Client: The target is a DUF1795 domain-containing protein from Pragia fontium, or possibly one domain of it: MVDYIINEGQFTLPNNIIDRTINNFIFQDTNNNQLNFTVSRDTMQINEELNSFLDKQIKLLQNAIAQYQVLEQKDVTIGADIKAIALYSTWKDSQRNQNIYQRQAVFAVNNQQQLLVFGLTSLQPFDEATDKLWQQWLTSYQPAR

The starting design is a 79-residue minibinder: SDPNIVDYMLVGWTTLKDKDGNEAPYVSVLAQVGDSTFTAYFNEEELIVYQGNKKYTYEGKKTLDKAFEVLKEIYKEQQ

Predicted structure:
């Protein structure tokens, strides 16, 4: 049995549960632009490097999404000192014939195999205010005790 | 919202066990069509769609656009 904590409390689950939780938070900024903050989970192999893992995921998305484009990729810090890789990407939303913009940051937690992915998605290119929200969010992360 | 439009909140990735039991990468999608929320996972081999306690599986290579067409078809069949 493993303890699982949420904002409202905690409960226990069987060992080896597959946690498919995606946290999605919807935010309206001061200009009425909608932003989606997401937290997702993944795993990588025991001796895999984070950049090699990310290269595979970028290729996966490039093959799946027409006009997918990485605008920026760089090393960043999450919380106090957690090394992460961040992507800034865009693709054309065929549903609305407009571009989607996304920042993502991937980093290891607990061990080198468990990953978190922070994502921030916008219908507009990230402006200074949106980048401030992104940076504040990355800085705010504290590992579980 | 417009049932002819997929309104998605996340396009990302995750690792799942495939139908052979092997760990494999999947594109992950959190999306809404009309008043229904879907989670979809797909790669070169299959598309898996969850809607609450319902699961739909489709064999073969999928793109994001094809996954969106499947979500819209599921929603329309329920109306």

Where do they meet?

Consultant: The binder's first strand runs across the target's sheet, with its Trp13 among the target's Phe53, Leu54, Leu61 and Val117. The binder's helix meets the target around Ala64 and Gln95. All structures and binding outcomes here are computed predictions, not measurements. Each design is compared with the reference, the best so far.

Client: What happens with aspartate in place of the binder's Glu44?

Consultant: It is predicted to be harmless. This loop glutamate only grazes the target's Asn63, while the shorter aspartate hydrogen-bonds to it. The bond brings no evident gain, so the reference stays.

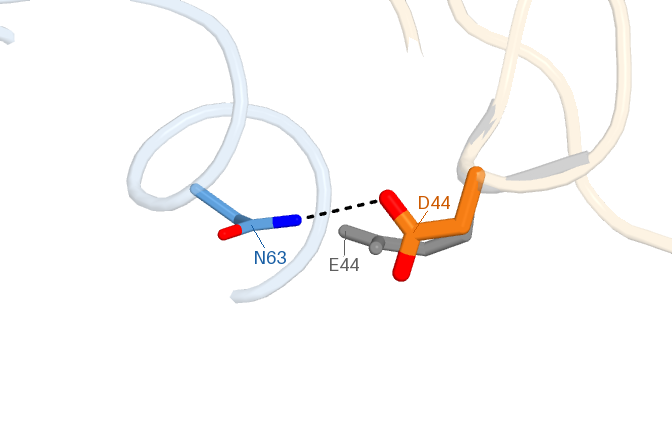
Aspartate in place of Glu44 beside Asn63, with the old side chain gray, the new one orange and the target blue. Here and below, any dashes link polar atoms that lie close in one sampled model; the description keeps to bonds found in a majority of the models.

Client: And phenylalanine in place of Tyr56?

Consultant: That is expected to help, and this design becomes the reference. Neither ring, on the binder's fifth strand, keeps contact with the target, so removing the hydroxyl presumably acts indirectly. Elsewhere, the binder's Met9 gains a backbone hydrogen bond to the target's Thr121, and its Tyr41 settles against the target's Arg20.

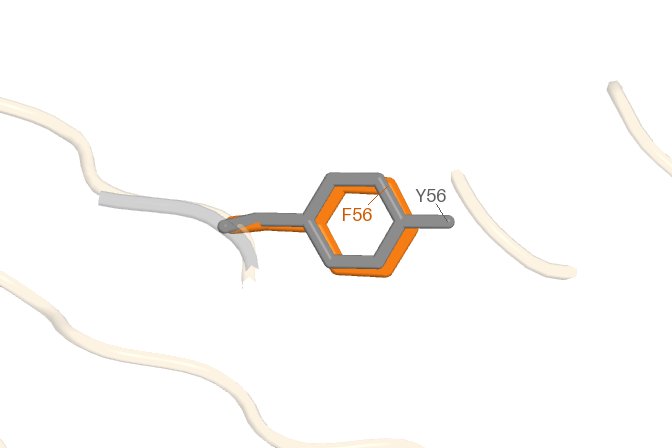
Phenylalanine in place of Tyr56, with no target residue close enough to draw.

Client: What about glutamate in place of Lys17?

Consultant: Predicted binding is about the same, and the reference holds. This first-strand position has no lasting target contact with either charge, which may explain the tolerance. The binder's Tyr41 leaves the target's Arg20 at no apparent cost.

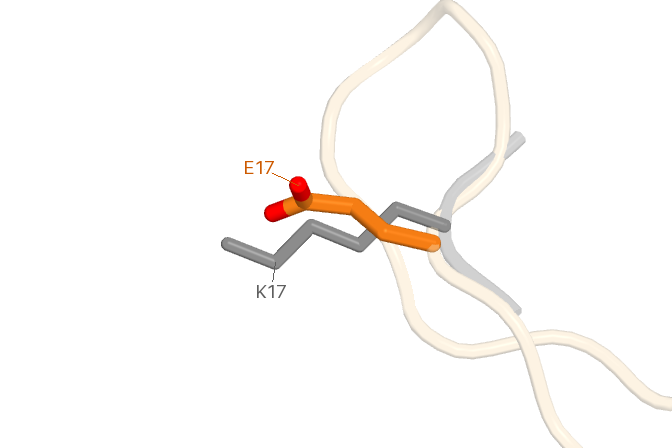
Glutamate in place of Lys17, with no target residue nearby.

Client: Asparagine in place of Tyr41?

Consultant: The substitution is predicted to be harmless, but is not kept. The third-strand tyrosine lies against the target's Arg20, and the smaller asparagine gives that up, while contacts shift around the binder's Met9 and Leu10. The ring's contact seems dispensable.

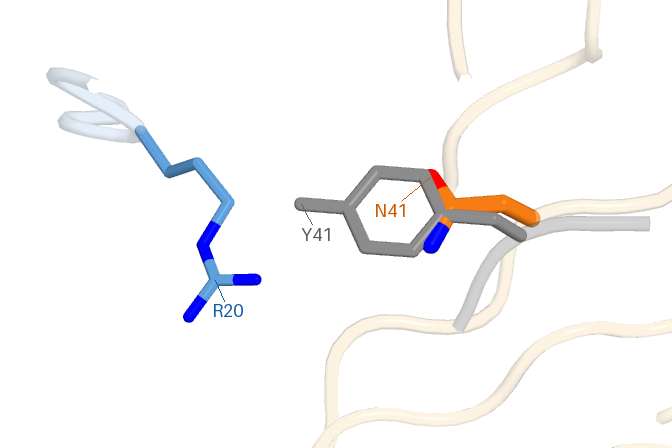
Asparagine in place of Tyr41, near the target's Arg20.

Client: How does valine in place of Ala40 fare?

Consultant: This design is predicted to bind more tightly and becomes the reference, retaining Phe56. Neither residue engages the target, but valine favors strands and may steady the binder's third one. The binder's Tyr8 trades packing against the target's Trp91 and Ile100 for contact with Gln95 and a hydrogen bond to Asp93.

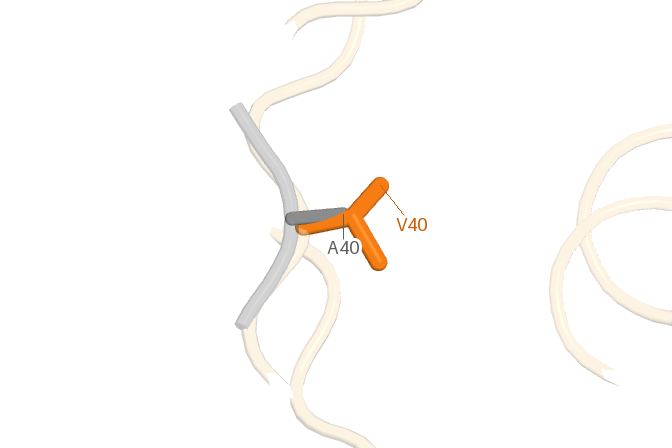
Valine in place of Ala40, with no target residue close enough to show.

Client: And leucine in place of Phe42?

Consultant: That is expected to hurt, so phenylalanine stays. Its ring extends from the third strand to rest on the target's Ala64, which leucine hardly reaches. A broad ring probably covers that small side chain better. The binder's Val6 and Tyr8 also lose packing against the target's Gln95.

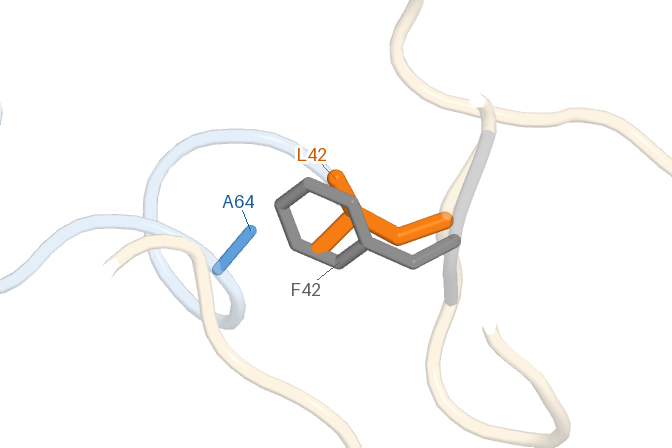
Leucine in place of Phe42, beside the target's Ala64.

Client: What does aspartate in place of Glu44 do in the present reference?

Consultant: Again it is predicted to be harmless, and glutamate stays. This time glutamate hydrogen-bonds to the target's Asn63 and aspartate does not. Since the outcome is level whichever residue makes the bond, it probably contributes little.

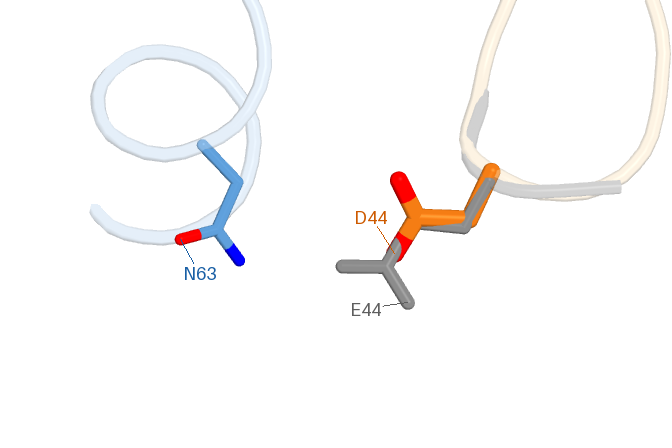
Aspartate in place of Glu44, near the target's Asn63.

Client: Threonine in place of Val70?

Consultant: No real change in binding is expected, and the reference stands. The two side chains are similar in shape, and neither holds a target contact from this spot on the binder's helix.

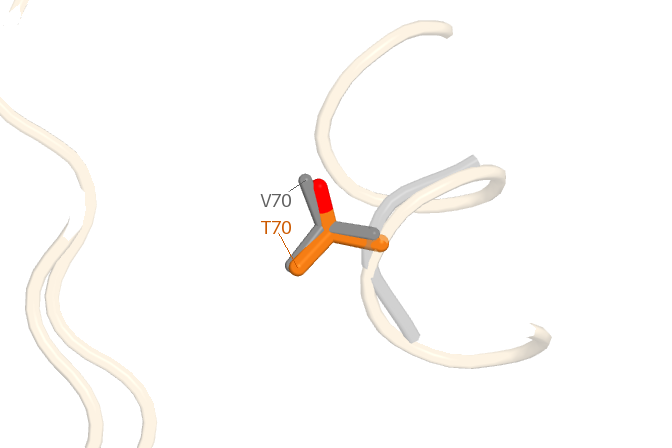
Threonine in place of Val70, with no target residue in range.

Client: What about glutamate in place of Leu10?

Consultant: The design is predicted to bind more weakly and is set aside. This first-strand leucine nestles against the target's Leu61, Ile65 and Trp91, with a backbone hydrogen bond to Gln102. Glutamate loses these and lies against the target's Thr38 instead. A charged group is likely a poor match for that hydrophobic patch.

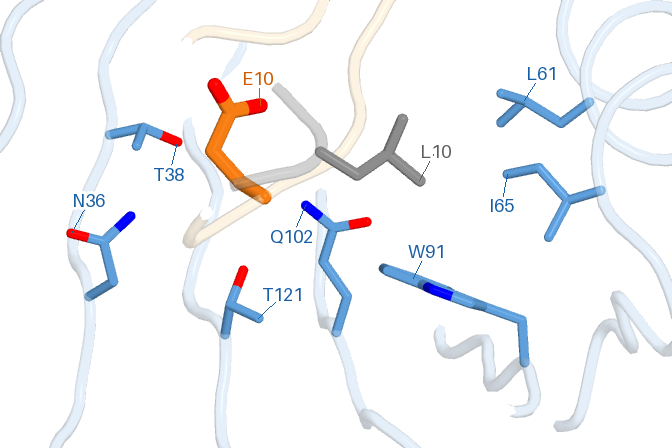
Glutamate in place of Leu10, with target residues including Thr38, Leu61, Ile65 and Trp91.

Client: Proline in place of Glu23?

Consultant: It is predicted to be very harmful, and is dropped. The second-strand glutamate only brushes the target's Thr43 and Gln45, so losing that hardly explains it. Proline lacks a backbone amide hydrogen and may distort the binder's sheet. Consistent with that, the binder's Met9 and Leu10 lose packing against the target's Thr121 and Leu61, respectively.

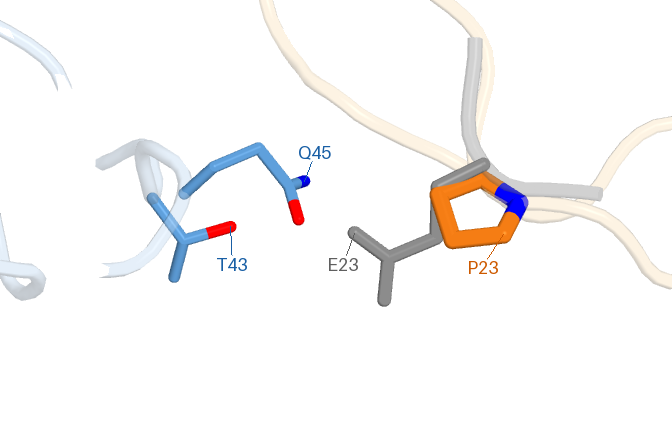
Proline in place of Glu23, near the target's Thr43 and Gln45.

Client: And leucine in place of Lys72?

Consultant: Much weaker binding is predicted, so lysine stays. It reaches from the binder's helix to hydrogen-bond with the target's Gln95, which leucine cannot do. The binder's Trp13 also loses its hydrogen bond to the target's Asp42. A long polar side chain seems to suit this spot, though the lysine bond also vanishes harmlessly in the recent Asp44 design, so it cannot explain everything.

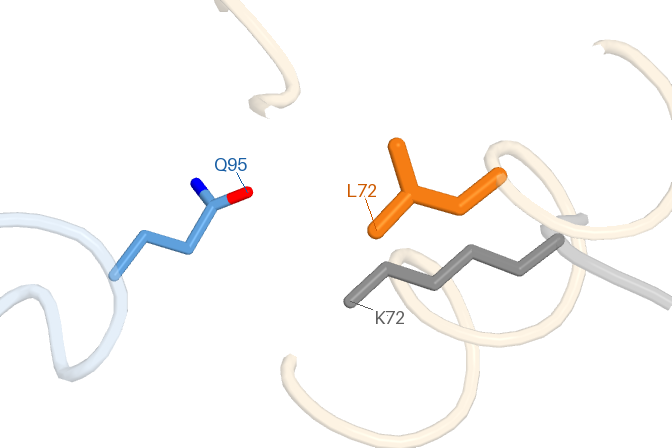
Leucine in place of Lys72, beside the target's Gln95.

Client: How about tyrosine in place of Met9?

Consultant: This is expected to hurt, and is not adopted. The first-strand methionine lies across the target's Asn36, Thr38 and Thr121. Tyrosine keeps Asn36 and picks up Asn24 but leaves the threonines, suggesting that a flexible chain follows this surface better than a rigid ring.

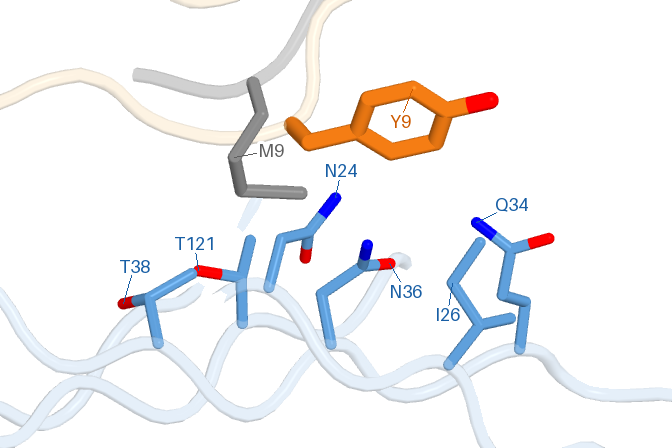
Tyrosine in place of Met9, with target residues including Asn24, Asn36, Thr38 and Thr121.

Client: Glutamine in place of Thr63?

Consultant: The prediction is weaker binding, so threonine remains. From the loop before the binder's helix, it only skims the target's Asn63 and Ala64. Glutamine hydrogen-bonds to the backbone of that Asn63 and presses against Ala64, so the added contacts leave the outcome unexplained.

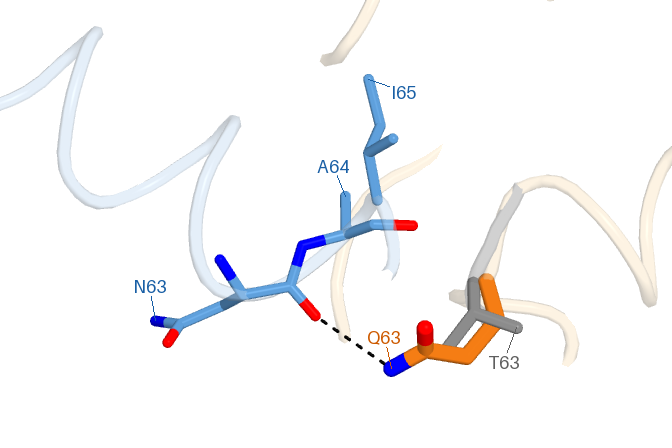
Glutamine in place of Thr63, near the target's Asn63, Ala64 and Ile65.

Client: And asparagine in place of Thr15?

Consultant: It is predicted to be harmful and is not kept. This first-strand threonine hydrogen-bonds to the target's Asp42 through both backbone and side chain. Asparagine keeps the backbone bond but turns its side chain to the backbone of the target's Thr43. The binder's Trp13 also loses the target's Asp42 and Val117, so threonine may help seat this stretch.

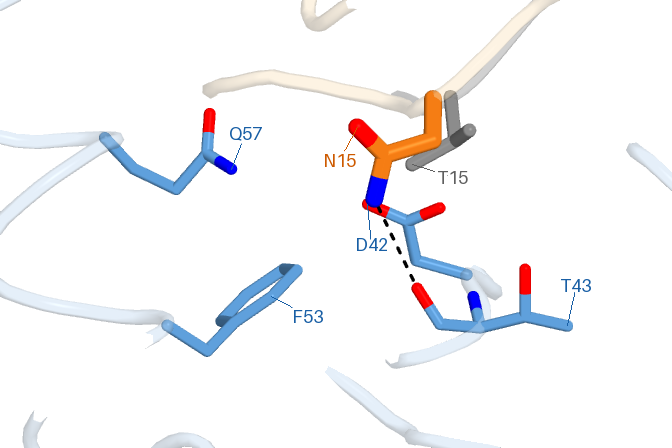
Asparagine in place of Thr15, with the target's Asp42, Thr43, Phe53 and Gln57.

Client: What about arginine in place of Glu44?

Consultant: That is expected to hurt, leaving the reference as it is. Arginine loses the bond to the target's Asn63, but so does aspartate without penalty. Positive charge or bulk is the likelier cause. The binder's Val6 and Tyr8 also slip off the target's Gln95.

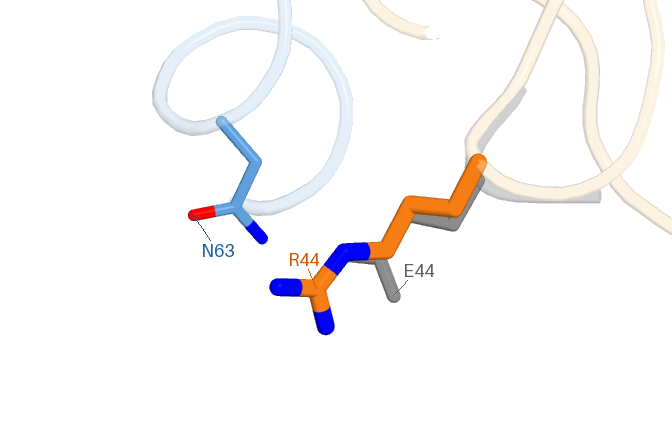
Arginine in place of Glu44, near the target's Asn63.

Client: Tyrosine in place of Leu10?

Consultant: This design is predicted to bind more weakly, so leucine stays. Tyrosine lies against the target's Ile22, Thr38 and Ser40, hydrogen-bonding to the serine. Like glutamate, it abandons the target's Leu61, Ile65, Trp91 and Gln102. That patch appears to prefer a medium-sized, fully nonpolar side chain.

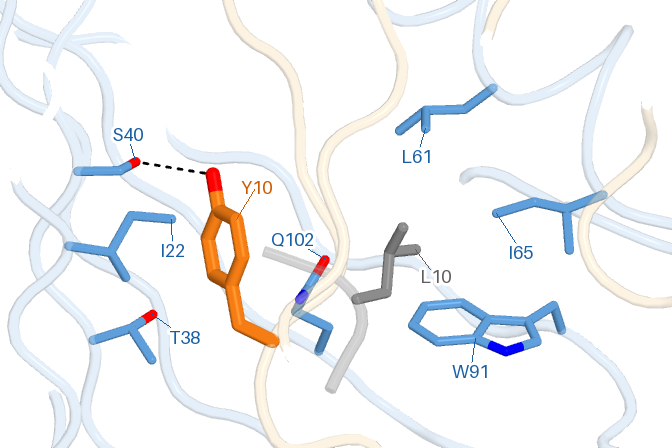
Tyrosine in place of Leu10, with target residues including Ile22, Ser40, Leu61 and Trp91.

Client: And glutamine in place of Ser28?

Consultant: It is predicted to be helpful, and joins Phe56 and Val40 in a new reference. The second-strand serine scarcely reaches the target's Ile22, whereas glutamine rests against it. The longer chain plausibly covers exposed hydrophobic surface while keeping a polar tip.

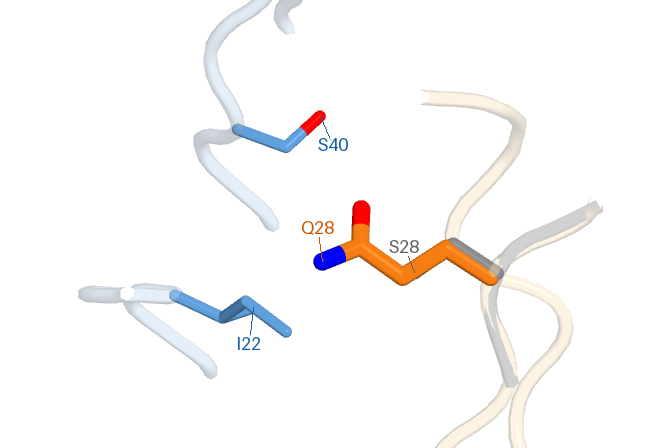
Glutamine in place of Ser28, with the target's Ile22 and Ser40.

Client: What happens with proline in place of Leu64?

Consultant: That is expected to hurt badly, and is rejected. Early in the binder's helix, leucine makes a backbone hydrogen bond with the target's Ala64 and leans on its Ile65. Proline touches both but loses the bond, probably because it has no amide hydrogen to donate. The binder's Ile5, Val6 and Lys72 also lose contacts with the target's Gln95.

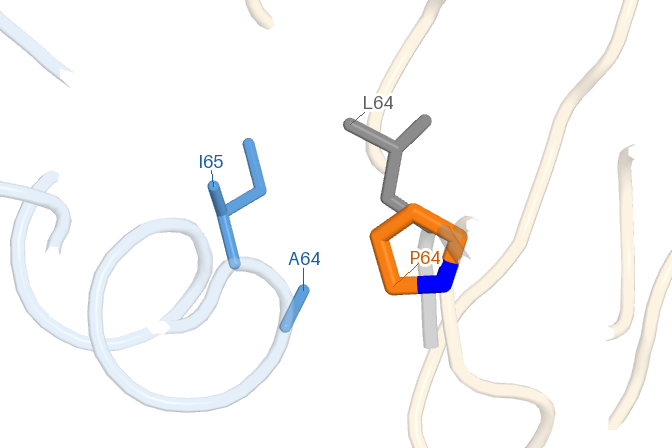
Proline in place of Leu64, beside the target's Ala64 and Ile65.

Client: Valine in place of Ile5?

Consultant: Predicted binding stays about level, and the reference is unchanged. The loop isoleucine touches the target's Gln95 and Arg96, and the shorter valine keeps only Arg96. A new backbone hydrogen bond from the binder's Val6 to that arginine may compensate.

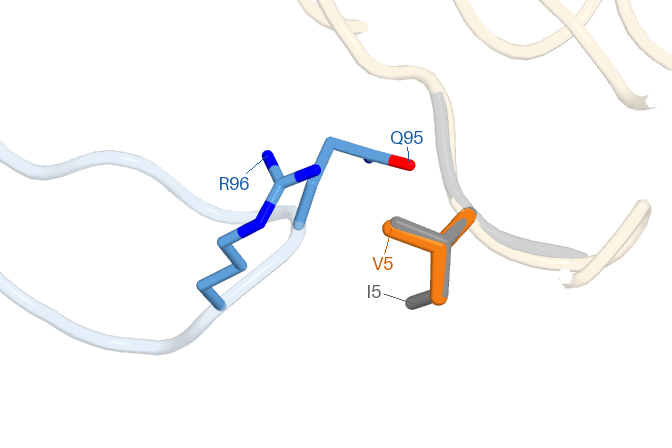
Valine in place of Ile5, near the target's Gln95 and Arg96.

Client: Which design is best overall?

Consultant: The one carrying Gln28, Val40 and Phe56. It is predicted to bind far more tightly than the start, with a confidently modelled interface: SDPNIVDYMLVGWTTLKDKDGNEAPYVQVLAQVGDSTFTVYFNEEELIVYQGNKKFTYEGKKTLDKAFEVLKEIYKEQQ

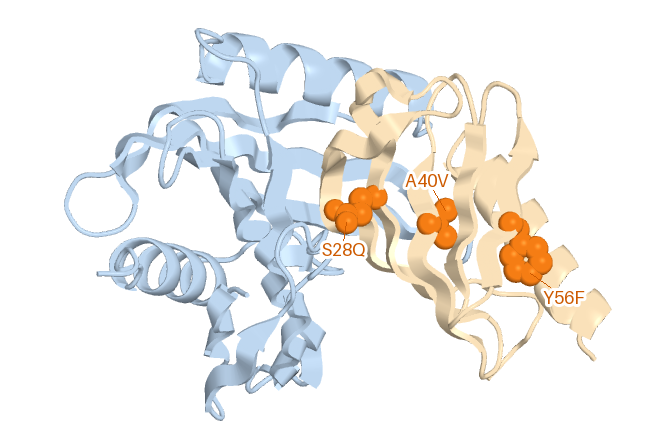
The final complex, target pale blue and binder pale orange, with side chains that differ from the start as orange spheres.

Client: So what does this target want from a binder?

Consultant: The predictions favor a well-seated first strand: flexible methionine at position 9 over the target's Thr38 and Thr121, leucine at 10 against its Leu61, Ile65 and Trp91, and threonine at 15 bonding to its Asp42. The binder's Trp13 fills a largely hydrophobic pocket, though no substitution tests it.

Around that strand, they favor glutamine at 28 on the target's Ile22, an aromatic ring at 42 and a free backbone amide at 64 facing its Ala64, and lysine at 72 reaching its Gln95. Valine at 40 and phenylalanine at 56 appear to help without touching the target.

They disfavor proline at binder positions 23 and 64, glutamate or tyrosine at 10, tyrosine at 9, asparagine at 15, leucine at 42 or 72, arginine at 44 and glutamine at 63. An added hydrogen bond alone is no assurance of tighter predicted binding, especially when existing packing is lost.